# Reading an Antibody Interface with a LAGLIDADG Homing Endonuclease

The target, a LAGLIDADG homing endonuclease from Enterobacteriaceae, or possibly one domain of it: MDTDFWKDFFDCFLNSWLPGIVTFALGILYSSIVEKRKLRQKLKNDLLEIFIPVFNSGNKITFEIAENTYKKMNGTFNTYQRIYPGIFKREAEKRLSELLTEGFIIKGNINKKFFEPDDIEKLIKAL

The starting antibody Fv: VH: EVQLVESGGGLVQPGGSLRLSCAASGYSIFGYYMHWVRQAPGKGLEWVGYNNALNGKSNYNEKFKGRFTISSDKSKNTAYLQMNSLRAEDTAVYYCSRSEPPYILSYWGQGTLVTVSS VL: DIQMTQSPSSLSASVGDRVTITCRASQAIDNAVAWYQQKPGKAPKLLIYSASYLQTGVPSRFSGSGSGTDFTLTISSLQPEDFATYYCQEFYSKSTTFGQGTKVEIK

The site spans target helices and a loop around Phe104 to Asn109. The heavy chain meets Tyr70, Asn78, Ser97 and Thr101, while the light chain covers Phe63, Glu67 and Lys107 to Asn109. Binder residues carry H: (heavy) or L: (light), target residues have no prefix, and numbering is sequential along each chain. All structures and outcomes are computed predictions, and real binding may differ.

## Step 1

Q: What follows from swapping H:glycine 31 to threonine and H:asparagine 52 to leucine?

A: Predicted binding is improved, and this becomes the current lead. In CDR-H1, H:Gly31 only grazes Asn74 and Asn78; threonine hydrogen-bonds to both and touches Phe77 and Leu100. In CDR-H2, H:Leu52 firms up a faint contact with Thr101. Both plausibly fill empty space, but their contributions cannot be separated.

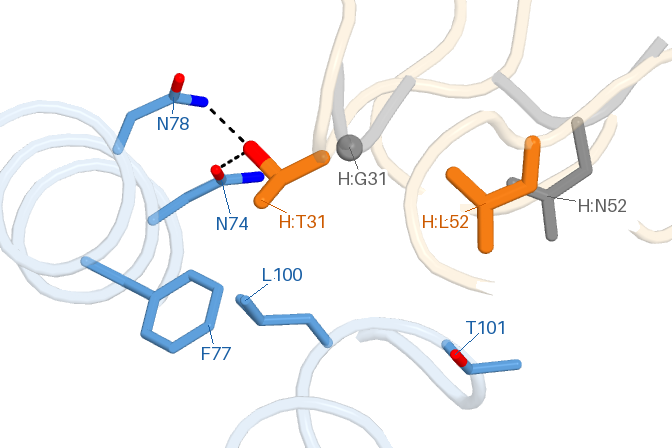
H:Gly31 to threonine and H:Asn52 to leucine near Asn74, Asn78 and Thr101, with old side chains gray, new ones orange and target residues blue. Throughout, dashed lines are the polar contacts of just the one model drawn; the text goes by what most predictions agree on, which may be fewer bonds.

## Step 2

Q: How do H:tyrosine 33 to leucine and L:tyrosine 92 to tryptophan fare?

A: The pair comes out behind in the prediction. H:Tyr33 rests against Thr101 and hydrogen-bonds to its backbone, whereas leucine finds no lasting contact. L:Trp92 still meets Lys107, so the heavy-chain swap seems the likelier cause.

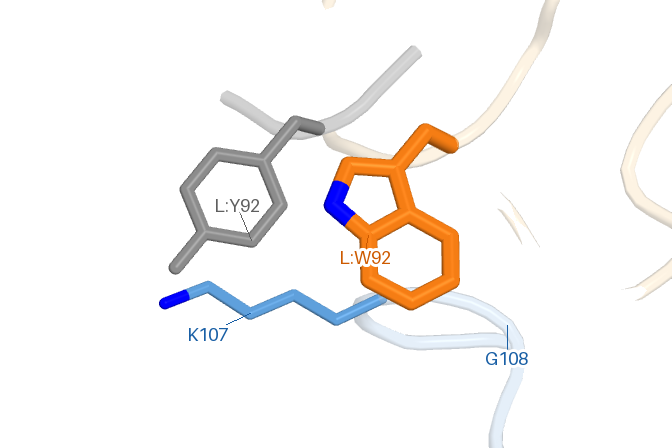
L:Tyr92 to tryptophan beside Lys107 and Gly108.

## Step 3

Q: What does H:tyrosine 32 to threonine do?

A: Predicted binding is far weaker. H:Tyr32 lies against Asn74 in the current lead, but the variant cannot be placed reliably. The ring may support the shape of CDR-H1 as well as touching the target.

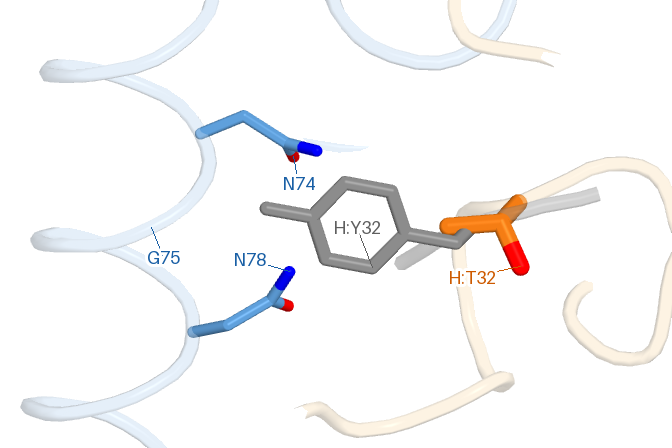
H:Tyr32 to threonine near Asn74, Gly75 and Asn78.

## Step 4

Q: What about H:tyrosine 32 to leucine with L:asparagine 31 to tyrosine?

A: Together they reduce predicted binding. H:Leu32 scarcely reaches Asn74. In CDR-L1, L:Tyr31 stays against Gly108 but loses asparagine's hydrogen bond to Asn109 and the backbone pairing with Lys107. Either swap could be responsible.

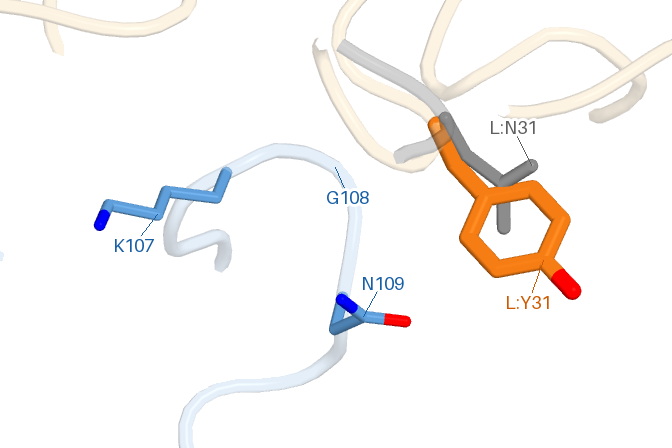
L:Asn31 to tyrosine beside Lys107, Gly108 and Asn109.

## Step 5

Q: What is the effect of L:phenylalanine 91 to lysine?

A: The design falls far behind in the prediction. L:Phe91, in CDR-L3, lies against Gly108; lysine holds no stable contact, and the binder shifts. Glycine leaves its backbone exposed, which probably suits a flat ring better than a flexible, charged chain.

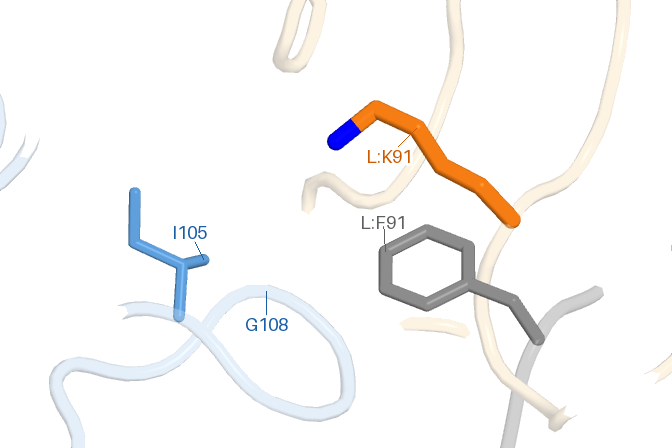
L:Phe91 to lysine near Ile105 and Gly108.

## Step 6

Q: How does L:phenylalanine 91 to valine work with L:tyrosine 92 to arginine?

A: Predicted binding is greatly reduced. The original rings touch Gly108 and Lys107, respectively, while the variant's placement is too uncertain to assign contacts. Taken with step 5, this suggests that the loop favors an aromatic partner.

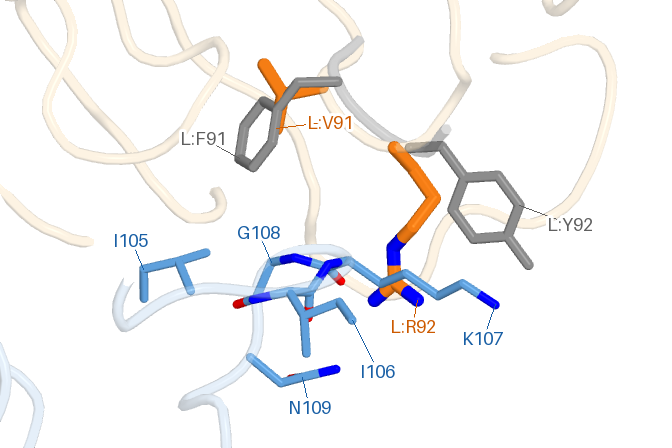
L:Phe91 to valine and L:Tyr92 to arginine near Lys107 and Gly108, with the variant overlaid on the earlier pose.

## Step 7

Q: What happens on swapping H:tyrosine 33 to phenylalanine?

A: Predicted binding is stronger, and the swap joins the current lead. Removing the hydroxyl costs the hydrogen bond to Thr101's backbone, but the ring now touches Leu100 as well as Thr101. Nearby, H:Phe30 gains Phe88 and Glu93, while H:Thr31 loses some packing. Given leucine's lost contact in step 2, the ring appears more useful here than the hydroxyl.

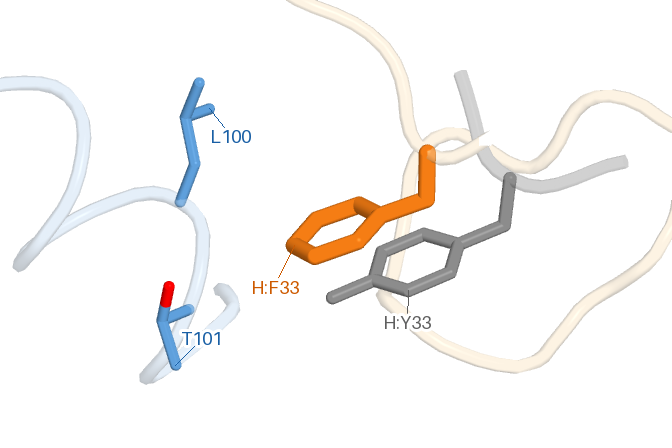
H:Tyr33 to phenylalanine beside Leu100 and Thr101.

## Step 8

Q: Where do H:tyrosine 32 to asparagine and L:asparagine 31 to tyrosine leave the design?

A: It comes out behind in the prediction. H:Asn32 hydrogen-bonds to Asn74 but gives up the ring's packing against Asn74 and Asn78. L:Tyr31 keeps the backbone pairing with Lys107 this time, yet again loses Asn109. The new bond apparently cannot offset these losses.

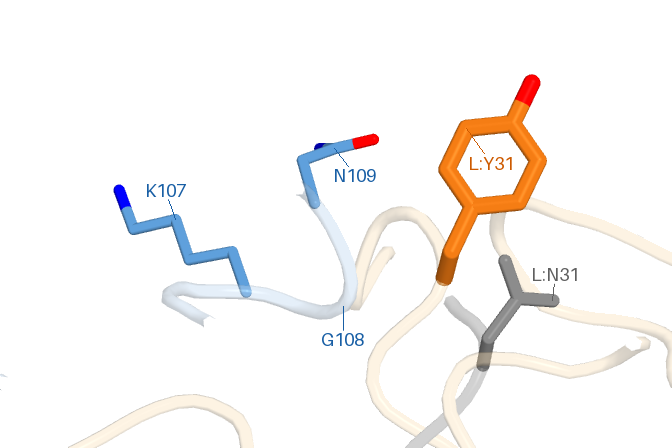
L:Asn31 to tyrosine near Lys107, Gly108 and Asn109.

## Step 9

Q: What comes of H:leucine 54 to phenylalanine and L:tyrosine 53 to arginine?

A: Much weaker binding is predicted. H:Leu54 nestles among Glu93, Leu96 and Ser97; phenylalanine instead meets Ser97, Glu98 and Thr101, and H:Phe30 loses Phe88 and Glu93. In CDR-L2, L:Arg53 retains the Phe63 contact. The new ring may be too bulky for leucine's niche, though arginine could also contribute.

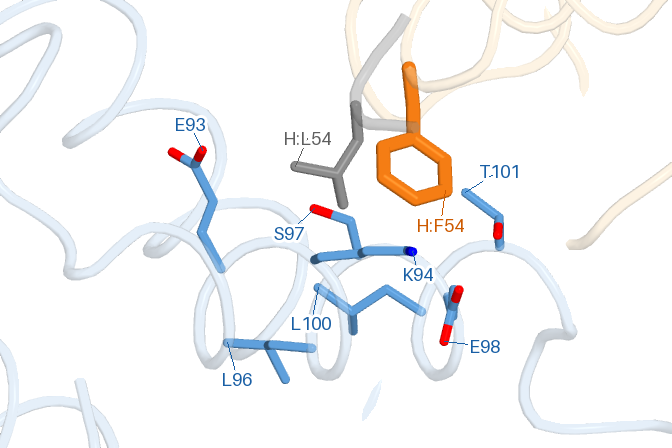
H:Leu54 to phenylalanine near Glu93, Leu96, Ser97, Glu98 and Thr101.

## Step 10

Q: And H:leucine 54 to valine with L:tyrosine 53 to leucine?

A: Predicted binding is sharply reduced. H:Val54 keeps only Ser97, L:Leu53 merely brushes Phe63, and H:Glu100 loses its backbone hydrogen bond to Tyr70. Both replacements may be too short for their sites.

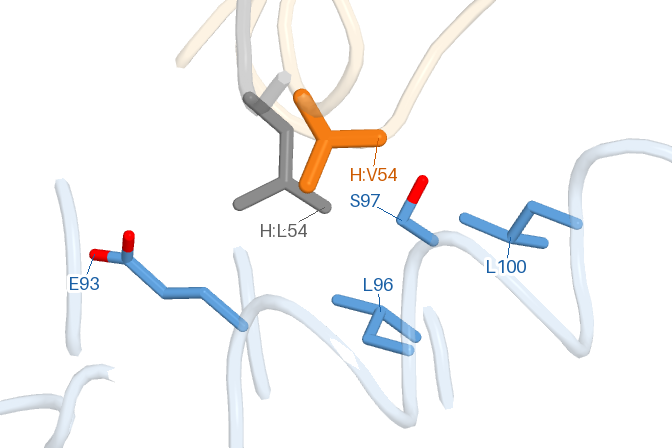
H:Leu54 to valine near Glu93, Leu96 and Ser97.

## Step 11

Q: How do H:serine 28 to arginine and L:aspartate 30 to arginine perform?

A: They come out far behind in the prediction. H:Arg28 keeps serine's contacts with Asn78 and Arg82, while L:Arg30 leaves Lys107 for Gly108 and a hydrogen bond to Asn109. Added positive charge near Arg82 and Lys107 may be unfavorable, and H:Phe30, H:Phe33 and H:Leu54 each lose some packing.

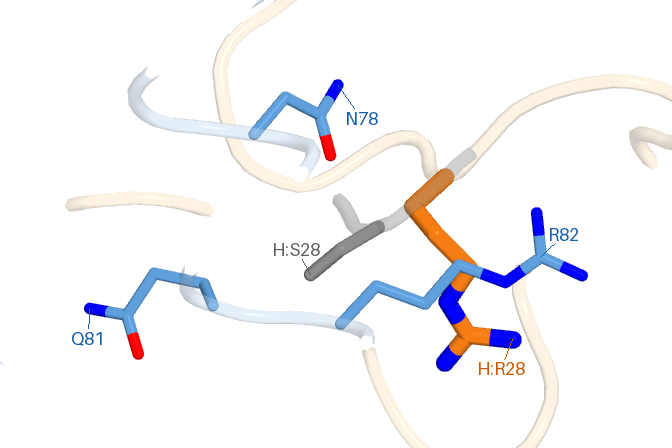
H:Ser28 to arginine beside Asn78, Gln81 and Arg82.

## Step 12

Q: What does H:serine 28 to glycine do by itself?

A: Predicted binding is weaker. The backbone hydrogen bond to Asn78 survives, but the Arg82 contact disappears, and H:Phe30 loses Phe88 and Glu93. Glycine's flexibility may loosen this end of CDR-H1.

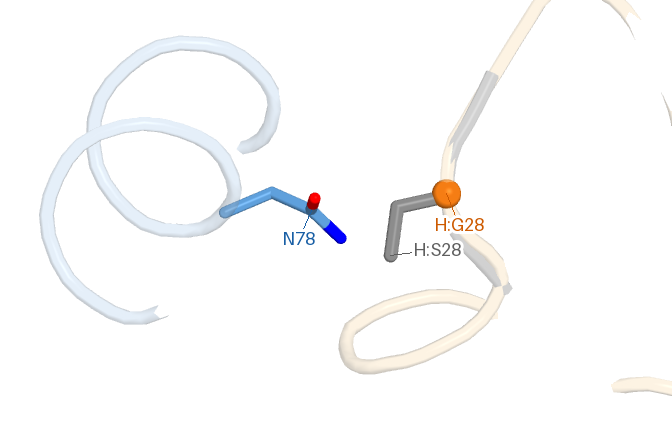
H:Ser28 to glycine beside Asn78, with the old binder overlaid on the new pose.

## Step 13

Q: What results from H:leucine 54 to isoleucine and H:asparagine 55 to aspartate?

A: The pair comes out ahead in the prediction and enters the current lead. H:Ile54 preserves contact with Glu93, Leu96 and Ser97. H:Asp55 adds a hydrogen bond to Ser97, which asparagine only touches. Elsewhere, L:Asp30 bonds to Asn109 and L:Tyr53 to Glu67. A carboxylate is a good acceptor and may help, but neither swap is tested alone.

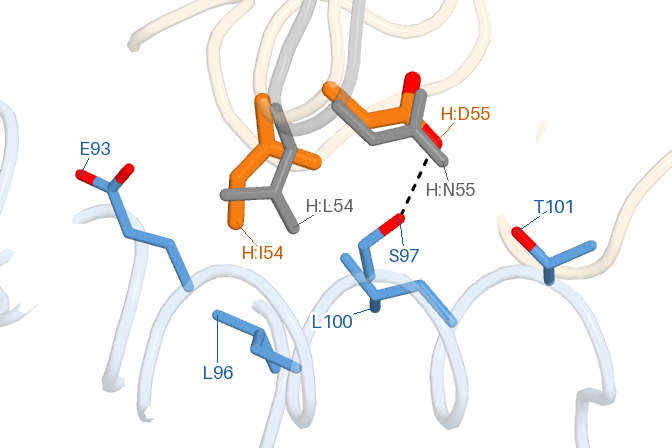
H:Leu54 to isoleucine and H:Asn55 to aspartate near Glu93, Leu96 and Ser97.

## Step 14

Q: How does H:isoleucine 54 to leucine fare alongside L:asparagine 31 to tyrosine?

A: Predicted binding is reduced. Leucine touches the same residues as isoleucine, but L:Tyr31 lacks the hydrogen bond to Asn109, and L:Asp30 loses its own. That points toward the light-chain swap without isolating it.

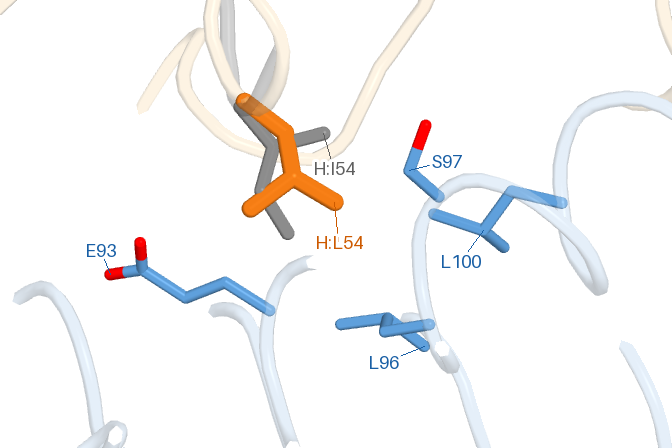
H:Ile54 to leucine near Glu93, Leu96 and Ser97.

## Step 15

Q: What changes with L:serine 50 to leucine?

A: The prediction is for weaker binding. Leucine keeps Phe63 and Gly108 and adds Ile105, but forfeits serine's hydrogen bond to the Gly108 backbone. H:Asp55 also loses its bond to Ser97. A small hydroxyl-bearing residue seems to suit this spot better than extra hydrophobic bulk.

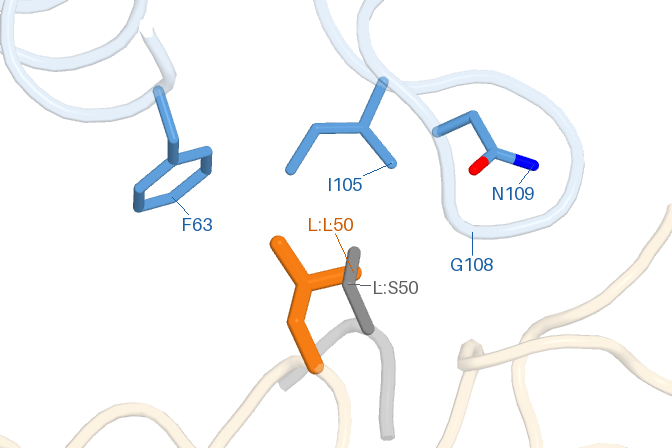
L:Ser50 to leucine among Phe63, Ile105 and Gly108.

## Step 16

Q: What follows from H:threonine 31 to histidine?

A: Predicted binding is far weaker. H:Thr31 hydrogen-bonds to Asn74 and Asn78 and touches Leu100. With histidine, the binder sits differently, and this residue's backbone bonds to Lys42, outside the site. The ring probably cannot fit where threonine does.

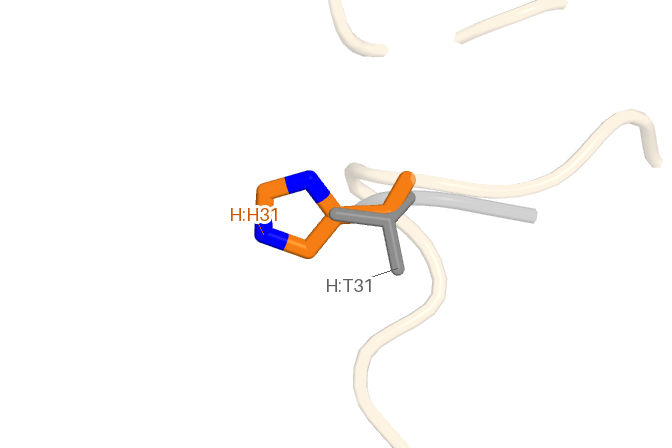
H:Thr31 to histidine, with the old binder overlaid on the new pose and no target residue near enough to draw.

## What the target asks of a binder

The best design comes from step 13 and is far ahead of the start in the prediction. It carries H:Thr31, H:Phe33, H:Leu52, H:Ile54 and H:Asp55.

Its sequence: VH: EVQLVESGGGLVQPGGSLRLSCAASGYSIFTYFMHWVRQAPGKGLEWVGYNLAIDGKSNYNEKFKGRFTISSDKSKNTAYLQMNSLRAEDTAVYYCSRSEPPYILSYWGQGTLVTVSS VL: DIQMTQSPSSLSASVGDRVTITCRASQAIDNAVAWYQQKPGKAPKLLIYSASYLQTGVPSRFSGSGSGTDFTLTISSLQPEDFATYYCQEFYSKSTTFGQGTKVEIK

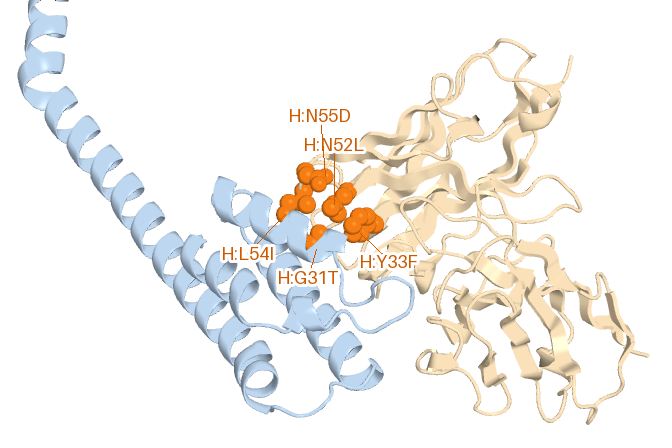
The final complex, with the target pale blue, the binder pale orange and side chains that differ from the start as orange spheres.

Along the helices, the predictions favor compact, hydrogen-bonding H:Thr31 at Asn74 and Asn78, aromatic H:Tyr32 beside it, and nonpolar H:Phe33 against Leu100 and Thr101. Near Arg82, H:Ser28 is preferred to glycine. Around Leu96 and Ser97, they favor medium-sized aliphatic H:Ile54 together with the acceptor H:Asp55.

At the target loop, they favor keeping the ring of L:Phe91 and the small hydroxyl side chain of L:Ser50 against Gly108, and probably the amide of L:Asn31 for Asn109. CDR-H3 and L:Tyr49 also contact the target, but their preferences are untested.

The predictions argue against histidine at H:31, losing the rings at H:32 or L:91, and trading hydrogen bonds to the loop for bulk. On the less certain evidence of paired swaps, they also disfavor larger or smaller residues at H:54 and added positive charge near Arg82 and Lys107.